# Computed Mutations in a Minibinder Against 2-Hydroxychromene-2-carboxylate Isomerase

The target is 2-hydroxychromene-2-carboxylate isomerase from Euryhalocaulis.

Target sequence: MADPVHFYFDFSSSYSYFAYDRIGAVAGKHMRDLVHRPIALGAIFKERGHAPDMPGTDKGSYIFHDVERQAALLGKPYAWPKPFPYNSIPAARGFYWLDANAPDLAQPYVAAVFETVFGKGQAVDDPGTLADVAKSVGADAAAFKDGIAEPAIKSRLIEETEAAKAKGVFGAPSFTVGDELFWGADRLDSLDAWLAQN

Starting binder sequence, 87 residues: GESAFSSIERKLDEIEEIVKSGDKNFIKKLKKIFKAEYDLSDDDDIDADALYYLLSFQLAYVGGKYGLSDEELKELKEAIKKLSDSR

Co-folded model of the target and the binder:
Amino acid sequence: MADPVHFYFDFSSSYSYFAYDRIGAVAGKHMRDLVHRPIALGAIFKERGHAPDMPGTDKGSYIFHDVERQAALLGKPYAWPKPFPYNSIPAARGFYWLDANAPDLAQPYVAAVFETVFGKGQAVDDPGTLADVAKSVGADAAAFKDGIAEPAIKSRLIEETEAAKAKGVFGAPSFTVGDELFWGADRLDSLDAWLAQN
Amino acid sequence: GESAFSSIERKLDEIEEIVKSGDKNFIKKLKKIFKAEYDLSDDDDIDADALYYLLSFQLAYVGGKYGLSDEELKELKEAIKKLSDSR
């Protein structure tokens, strides 16, 4: 039985936005199941002592320009959310609530959140705004809003983030298959080639 | 009342205005804002980590824009981390 591809991402990650709608074709081409694993990059960065890449350093300025360049090259709409950065934790909890309670909606929800945030420039850290996004893909908005506050859902995000760290995930997006780890949207071609041989 | 977006934007704007003003006490003022935000956050460790992420982003932004020294940035980042760890 072929190992699934795990897609680790943070809803605040611009490069995860460039990966979310491309990873499915890569996994499907090689008959691999795709598992979505939203994580909390803040926890990873804090533990590793990493700083976010922001304008004002050479690397940060490069990254912010490259994001816009990649959007143009991919033909994807792109707008920086306001505020940027925004708190993506409610969005991640929303995924796990849907995964537990309405799993057929979980993947459409990922697309809707990324398109709202980076396609339209709308941050979704407000639970009401996020519930409207969930409603747009068929979720019960009131139940969703209550659900993202549930202790079990909060614990699930913590557990998934810790499990990702244990597999060596240090950034987003990341893809794992078996013991292999690929980091970055620019490694989708490498993942594709690896899956063709394994 | 007000939307969560305008509340969050106001806090990030306040951090920027304090740094922009050139107030010689800006480090102390920012530490007070950080502590107040952590005192208002819930008990969830992951929410404290999300706040760490947001504040670290804002610090990196204002530090680059207004020319904060490496020492100033390090002190403020350590303060955020200590608050996040202590919750």

Both the structures and the binding effects described here are computed estimates, and none has been tested by experiment.

## 1. Phe5 to Leu, Ile46 to Asp, Asp49 to Glu, Phe57 to Leu

The first candidate changes Phe5 in an N-terminal loop of the binder and Ile46, Asp49 and Phe57 along its helix 3. The combination is predicted to impair binding. In the baseline, Ile46 packs against target Ala40, Ile89 and Ile158, while Phe57 covers Pro52, Met54 and Pro85. Asp49 pairs with target Lys46, and Phe5 only grazes Asp125. The model of the candidate places none of the four new side chains reliably. A likely contributor is Asp46, which would put a charge among greasy target residues, but the four effects cannot be separated. The baseline stays unchanged.

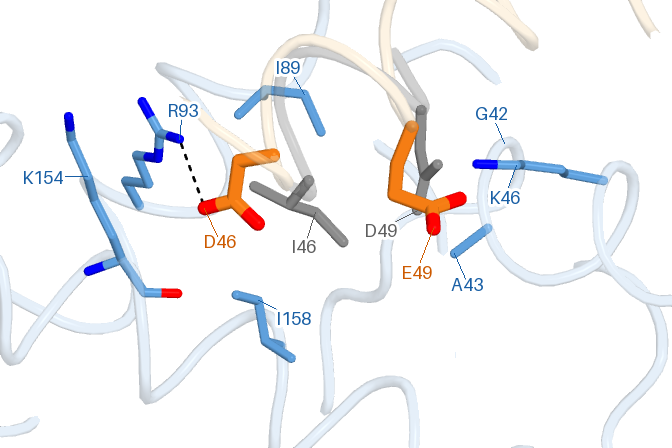
Ile46 to Asp and Asp49 to Glu, with the old side chains in gray, the new ones in orange, and target residues including Lys46, Ile89 and Ile158 in blue. Dashes in these pictures mark polar contacts in a single prediction; the description keeps to bonds found in a majority of the models.

## 2. Glu9 to Asp, Tyr53 to Gln, Asp85 to Tyr

These mutations fall on three helices of the binder: Glu9 on helix 1, Tyr53 on helix 3 and Asp85 on helix 4. Together they are predicted to be deleterious. Baseline Glu9 rests on target Pro83, Tyr53 packs on Leu41, Gly42 and Phe45, and Asp85 forms a salt bridge with target Lys46. No dependable interface is modeled for the candidate. Tyr85 cannot supply the negative charge that pairs with the lysine, and Gln53 is more polar than its largely nonpolar surroundings favor. Either could plausibly matter, and the baseline is retained.

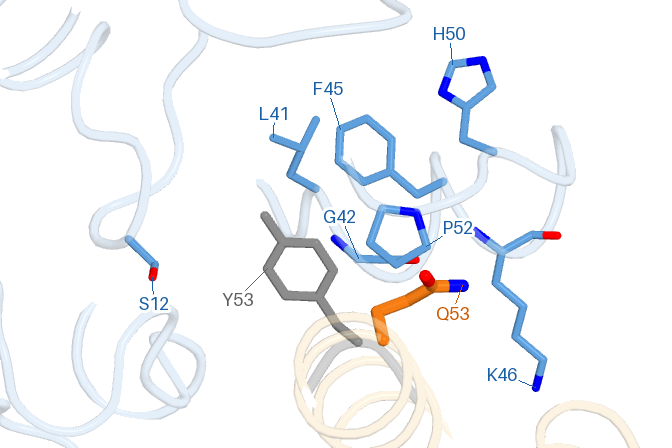
Tyr53 to Gln, shown with target residues including Leu41, Gly42 and Phe45.

## 3. Phe5 to Tyr, Ala48 to Asp, Ala50 to Phe, Leu54 to Phe

One loop position, Phe5, and three helix 3 positions, Ala48, Ala50 and Leu54, change in this candidate. Predicted binding is weaker than for the baseline. There, the small Ala50 sits against target Ile89 and Leu54 packs on Pro85, Tyr86 and Asn87. Ala48 has no steady target contact, and Phe5 has only a marginal one. The new side chains have no trustworthy placement. Two large phenyl rings replacing smaller side chains on one helix may crowd the interface, though the model cannot show this directly. None of the mutations is carried forward.

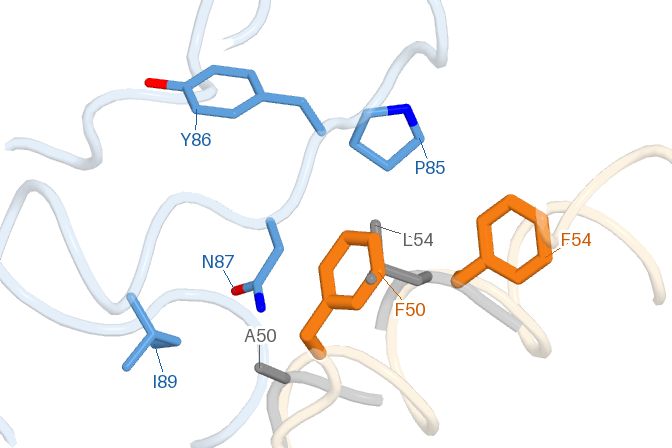
Ala50 to Phe and Leu54 to Phe, shown with target Pro85, Tyr86, Asn87 and Ile89.

## 4. Ser56 to Tyr, Ala60 to Phe, Gly64 to His

All three mutations enlarge side chains on the second half of helix 3. The predicted effect is negative. In the baseline, Ser56 touches target Pro52, Ala60 lies on Met54, and Gly64 makes only fleeting contact with Pro55 and Gly56. The candidate's interface is not resolved with any confidence, so its new contacts cannot be read. Added bulk at three nearby sites is the simplest suspect, but which site matters most is unknown. The baseline keeps its small residues here.

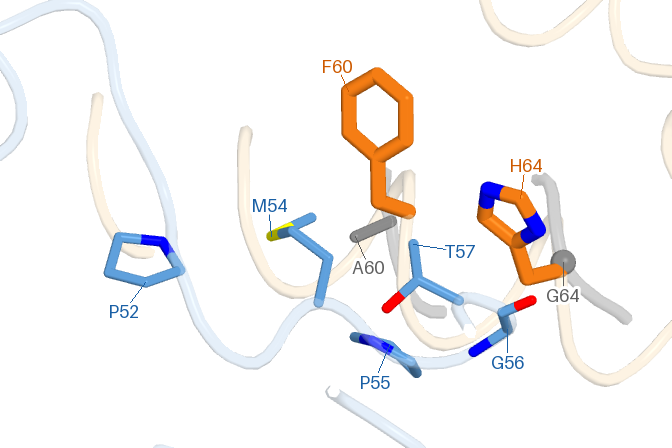
Gly64 to His and Ala60 to Phe, shown with target residues including Pro52, Met54 and Pro55.

## 5. Leu12 to Ala, Tyr52 to Asp, Leu54 to Phe

This candidate shortens Leu12 on helix 1, replaces Tyr52 on helix 3 with an acid, and brings Phe to position 54. It is predicted to be damaging. Baseline Leu12 packs on target Pro83, Tyr52 lies against Lys46, and Leu54 covers Pro85, Tyr86 and Asn87. The prediction gives no reliable view of the replacements. Asp52 could in principle attract target Lys46, so charge alone does not account for the result; the loss of nonpolar surface at positions 12 and 52 may outweigh it. The baseline is kept.

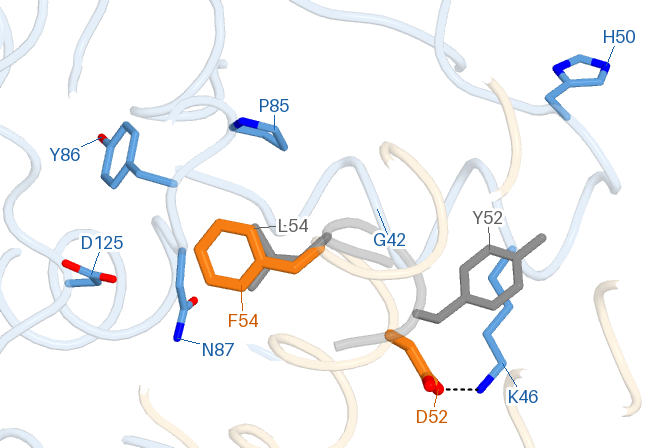
Leu54 to Phe and Tyr52 to Asp, shown with target residues including Lys46, Pro85 and Asn87.

## 6. Phe5 to Tyr, Ala50 to Trp, Phe57 to Leu, Gly64 to Ser

Here the loop residue Phe5 gains a hydroxyl, while Ala50, Phe57 and Gly64 change along helix 3. The candidate is predicted to bind less strongly than the baseline. Ala50 originally packs on target Ile89, and Phe57 on Pro52, Met54 and Pro85; Phe5 and Gly64 contribute only slight contacts. Again the modeled interface is too uncertain to assign new ones. Trp50 is a very large substitute for alanine and may not fit beside Ile89, but the other three mutations could also contribute. The baseline remains as it was.

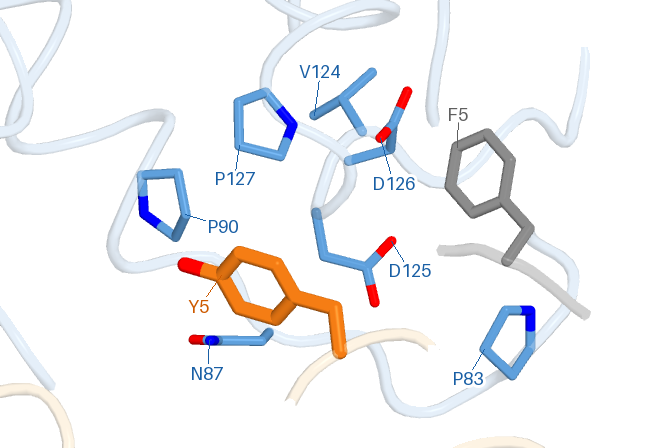
Phe5 to Tyr, with the variant laid onto the earlier design's pose, near target residues including Asn87 and Asp125.

## 7. Glu9 to Met, Phe57 to Ala, Ala60 to Lys

One helix 1 residue, Glu9, and two helix 3 residues, Phe57 and Ala60, are exchanged. The trio is predicted to be strongly advantageous. Met9 packs on target Lys82 as well as Pro83, which Glu9 already touched. Ala57, though much smaller than Phe, still contacts Pro52, Met54 and Pro85. Lys60 keeps the contact with Met54, adds Ala51, and forms a salt bridge with target Asp53. Elsewhere, the side chain of Tyr52 gains a hydrogen bond to the backbone of target His50.

The opposite charges of Lys60 and Asp53 offer a reasonable partial explanation, although the mutations are not tested apart. All three enter the new baseline.

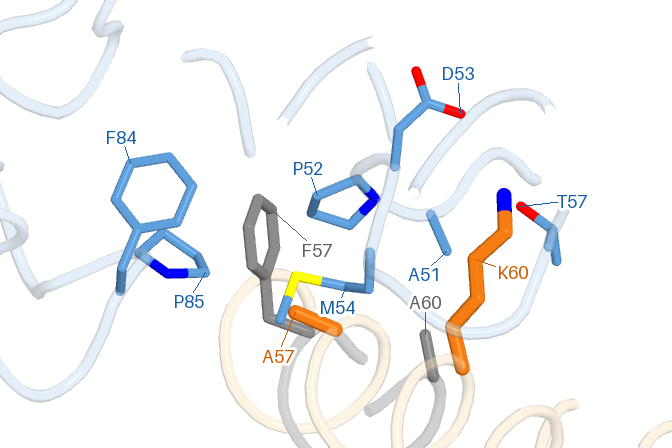
Phe57 to Ala and Ala60 to Lys, shown with target residues including Pro52, Asp53 and Met54.

## 8. Leu54 to Asp

A single mutation places an acid in the middle of helix 3. It is predicted to impair binding severely. In the current baseline, Leu54 packs on target Pro85. With Asp54, no confident interface is modeled at all. Because nothing else changes, the loss can be assigned to this position: a charged side chain probably pays a cost beside proline without finding a partner. Leu54 stays in the baseline.

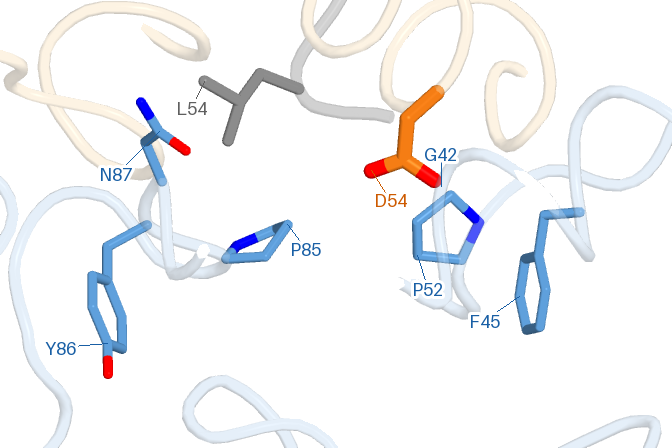
Leu54 to Asp, with the variant laid onto the earlier design's pose, near target residues including Pro85, Tyr86 and Asn87.

## 9. Leu54 to Tyr

The same helix 3 position now receives a large aromatic residue with a hydroxyl. Predicted binding is weaker than the baseline's. The contacts alone would suggest otherwise: Leu54 packs only on target Pro85, whereas Tyr54 reaches Pro85, Tyr86 and Asn87, and its side chain hydrogen bonds to the backbone of Asn87. The listed contacts therefore do not explain the result. More contacts are not automatically better, and the baseline keeps Leu54.

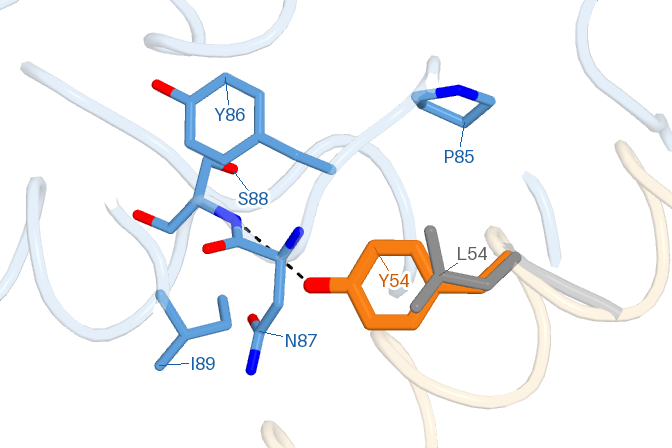
Leu54 to Tyr, shown with target residues including Pro85, Tyr86 and Asn87.

## 10. Asp45 to Pro

This mutation sits near the start of helix 3 and exchanges an acid for a rigid, nonpolar residue. It is predicted to be beneficial. Asp45 has no steady contact with the target, and Pro45 makes only a faint one with Ile158. Leu54, further along the helix, also gains packing on target Asn87. Such small changes explain little; proline's restricted backbone may help hold the helix start in shape, but that is an inference. Pro45 joins the baseline.

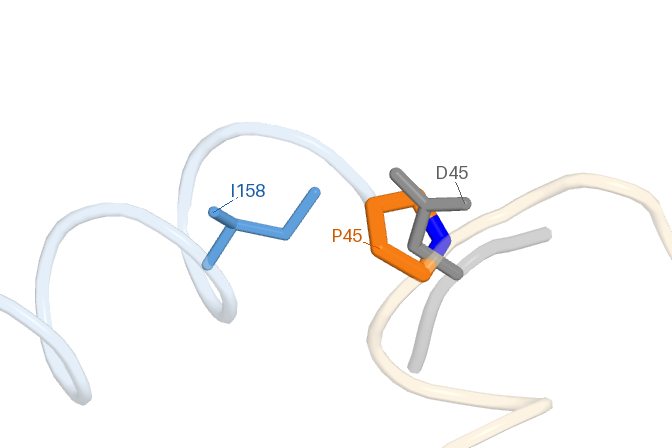
Asp45 to Pro, shown with target Ile158.

## 11. Ile46 to Thr, Asp47 to Glu, Ser56 to Ala

Three helix 3 residues change: two near its start and one midway along. The combination is predicted to improve binding. Thr46 retains packing on target Ile89 but gives up the contacts Ile46 made with Ala40, Leu157 and Ile158. Glu47 keeps the salt bridge that Asp47 formed with target Arg93, while adding packing on Ile89 and a hydrogen bond to Asn87. Ala56 preserves the contact with Ala51.

Asp44 also gains a salt bridge with target Lys154, and the Lys77 side chain a hydrogen bond to the backbone of Gly49, while Leu54 loses Asn87. The longer acid at position 47 may account for part of the gain, but the three effects are not isolated. All are carried forward.

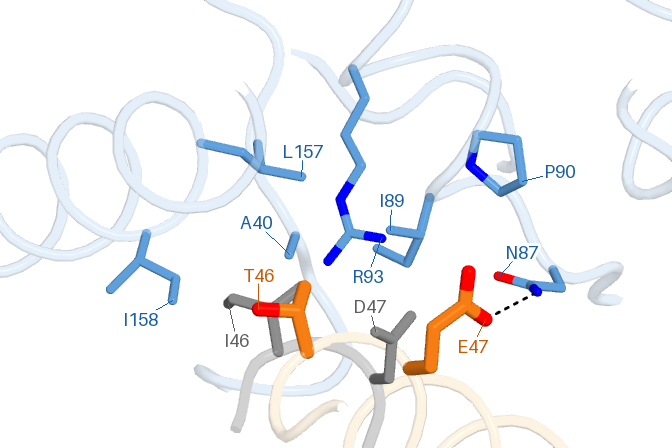
Ile46 to Thr and Asp47 to Glu, shown with target residues including Asn87, Ile89 and Arg93.

## 12. Glu47 to Met, Asp49 to Arg, Tyr52 to Ile, Leu54 to Ile

Four mutations cluster on the target-facing part of helix 3. They are predicted to be highly deleterious together. In the baseline, Glu47 bonds to target Asn87 and Arg93, and Asp49 forms a salt bridge with Lys46. Tyr52 packs on Phe45 and Lys46, with its side chain hydrogen bonded to the backbone of His50. Leu54 lies on Pro83. The candidate yields no reliable pose. Arg49 would bring a positive charge toward positive Lys46, a plausible source of repulsion, though the separate contributions remain unknown. The baseline does not change.

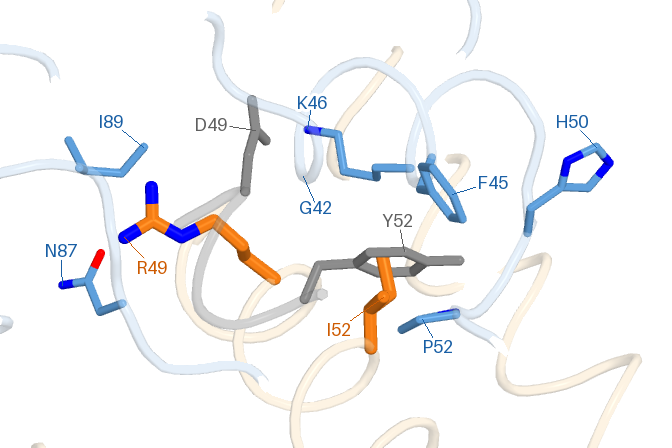
Asp49 to Arg and Tyr52 to Ile, with the variant laid onto the earlier design's pose, near target residues including Phe45, Lys46 and His50.

## 13. Thr46 to Ile, Ala57 to Phe, Lys60 to Ala

This candidate returns three helix 3 positions to their starting residues. The predicted effect is strongly negative, even though much of the new packing is well modeled. Ile46 regains target Ala40 and Ile158 beside Ile89, and Phe57 adds Phe64 and Phe84 to the contacts made by Ala57. Ala60, however, touches only Met54, losing Ala51 and the salt bridge with Asp53. The Tyr52 hydrogen bond to the backbone of His50 also disappears, as does packing between Ala56 and target Ala51. Lost polar and charged interactions may outweigh the added nonpolar contact. Thr46, Ala57 and Lys60 remain in the baseline.

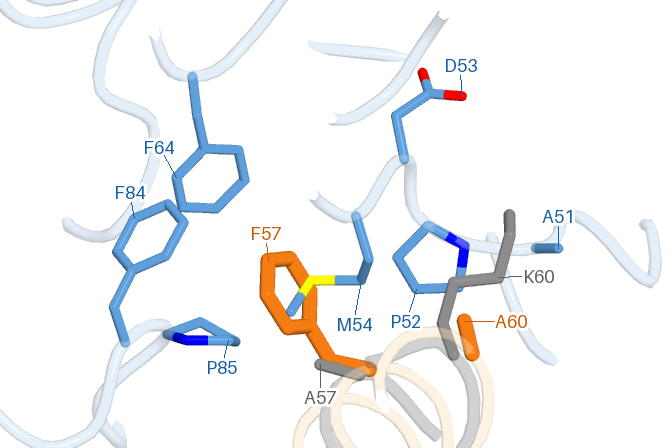
Ala57 to Phe and Lys60 to Ala, shown with target residues including Asp53, Met54 and Phe84.

## 14. Ser41 to Leu, Tyr53 to Met, Leu54 to Ile, Glu78 to Asp

Two mutations fall outside steady contact with the target, at loop residue Ser41 and helix 4 residue Glu78; Tyr53 and Leu54 lie on helix 3. Together they are predicted to be advantageous. Met53 maintains all the contacts of Tyr53, with target Leu41, Gly42, Phe45, Pro52 and Pro85. Ile54 exchanges Leu54's contact with Pro83 for packing on Pro85, Tyr86 and Asn87. Lys77 also packs on Gly49, while Glu47 loses its salt bridge with Arg93.

Nonpolar side chains suit positions 53 and 54, a reasonable partial explanation, but Leu41 and Asp78 may act within the binder itself. All four mutations enter the baseline.

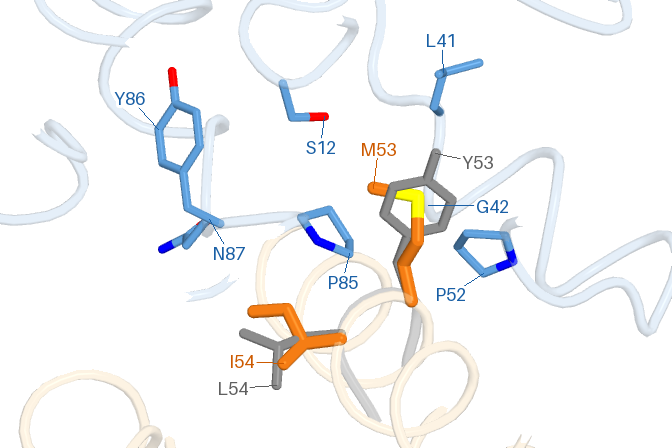
Tyr53 to Met and Leu54 to Ile, shown with target residues including Leu41, Pro85 and Asn87.

## 15. Glu47 to Arg, Asp49 to Tyr, Tyr52 to His, Met53 to Trp

Four neighboring helix 3 residues are replaced at once. The candidate is predicted to be severely damaging to binding. Baseline Glu47 hydrogen bonds to target Asn87, Asp49 pairs with Lys46, Tyr52 bonds to the backbone of His50, and Met53 packs across Leu41, Gly42, Phe45, Pro52 and Pro85. None of the replacements is placed with confidence. Removing the acid at position 49 forfeits a favorable charge pair, which may contribute, but no single mutation can be blamed. The baseline is preserved.

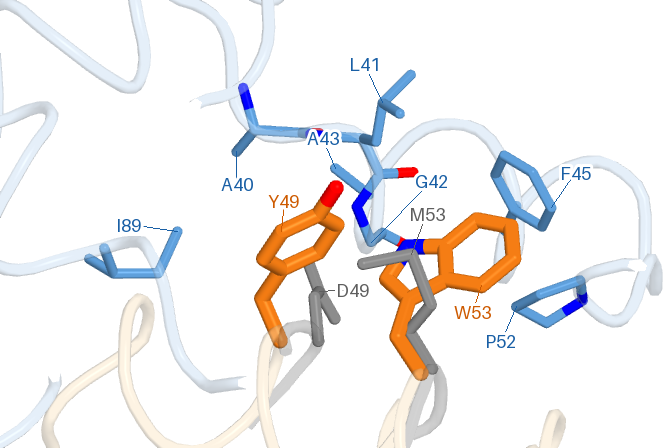
Met53 to Trp and Asp49 to Tyr, with the variant laid onto the earlier design's pose, near target residues including Leu41, Ala43 and Phe45.

## 16. Asp49 to Glu

A lone mutation lengthens the acidic side chain at position 49 of helix 3. It is predicted to be neutral. Glu49 reproduces the contacts of Asp49, packing on target Gly42, Ala43 and Lys46 and keeping the salt bridge with Lys46. The retained negative charge fits this outcome well, since either acid can pair with the lysine. With no predicted gain, Asp49 stays in the baseline.

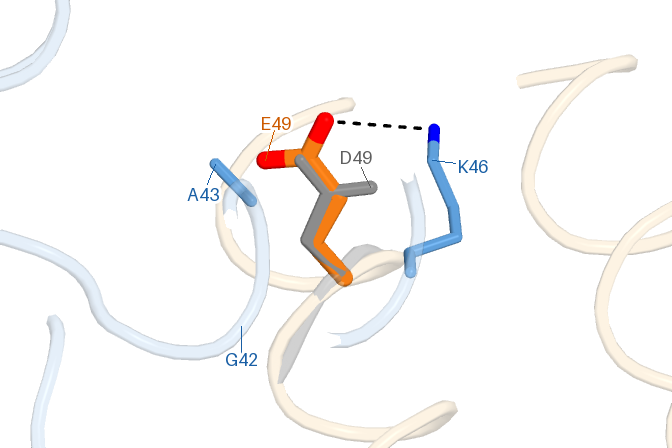
Asp49 to Glu, shown with target Gly42, Ala43 and Lys46.

## 17. Lys81 to Arg

On helix 4, one positively charged residue replaces another. The mutation is predicted to be tolerated, with essentially no change in binding. Both Lys81 and Arg81 pack on target Lys46. Keeping the charge and a long side chain plausibly explains the similarity. The baseline retains Lys81.

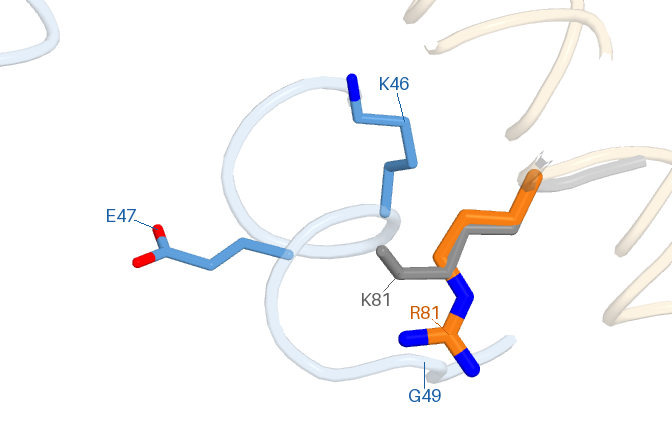
Lys81 to Arg, shown with target Lys46, Glu47 and Gly49.

## Overall best design

The overall best is the baseline established by candidate 14. Its predicted binding is far stronger than that of the starting design.

Final binder sequence: GESAFSSIMRKLDEIEEIVKSGDKNFIKKLKKIFKAEYDLLDDDPTEADALYMILAAQLKYVGGKYGLSDEELKELKDAIKKLSDSR

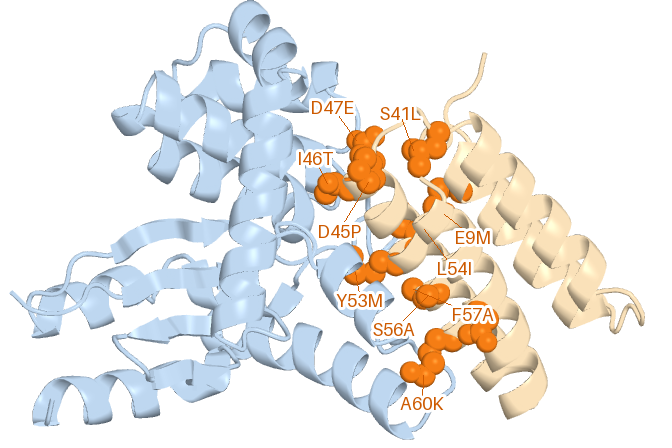
The whole final complex, with the target in pale blue, the binder in pale orange, and side chains that differ from the start as orange spheres.

## What this target wants from a binder

The predictions favor a binder whose helix 3 carries most of the interface, supported by helices 1 and 4. Positions 53 and 54 call for nonpolar side chains over target Leu41, Phe45 and the Pro85 to Asn87 stretch. Met53 and Ile54 appear in the best design, whereas Asp54 and Tyr54 are each unfavorable alone. Phe54 appears only in weaker combinations.

Around target Lys46, an acid at position 49 is favored, and Asp and Glu are interchangeable in the final context. Asp85 adds a second negative charge, and Tyr52 offers packing and a hydrogen bond to the backbone of His50. Every combination that replaces Tyr52 is predicted to be worse, though never in isolation. Lys60 suits target Asp53, and Glu47 suits Asn87.

Small residues serve well at positions 50, 56 and 57, while Met9 fits beside Pro83. Large aromatics at 50, lost charge pairs around Lys46, and a charge at position 54 are best avoided. Except for the single mutations at 45, 49, 54 and 81, these lessons rest on combinations and remain provisional.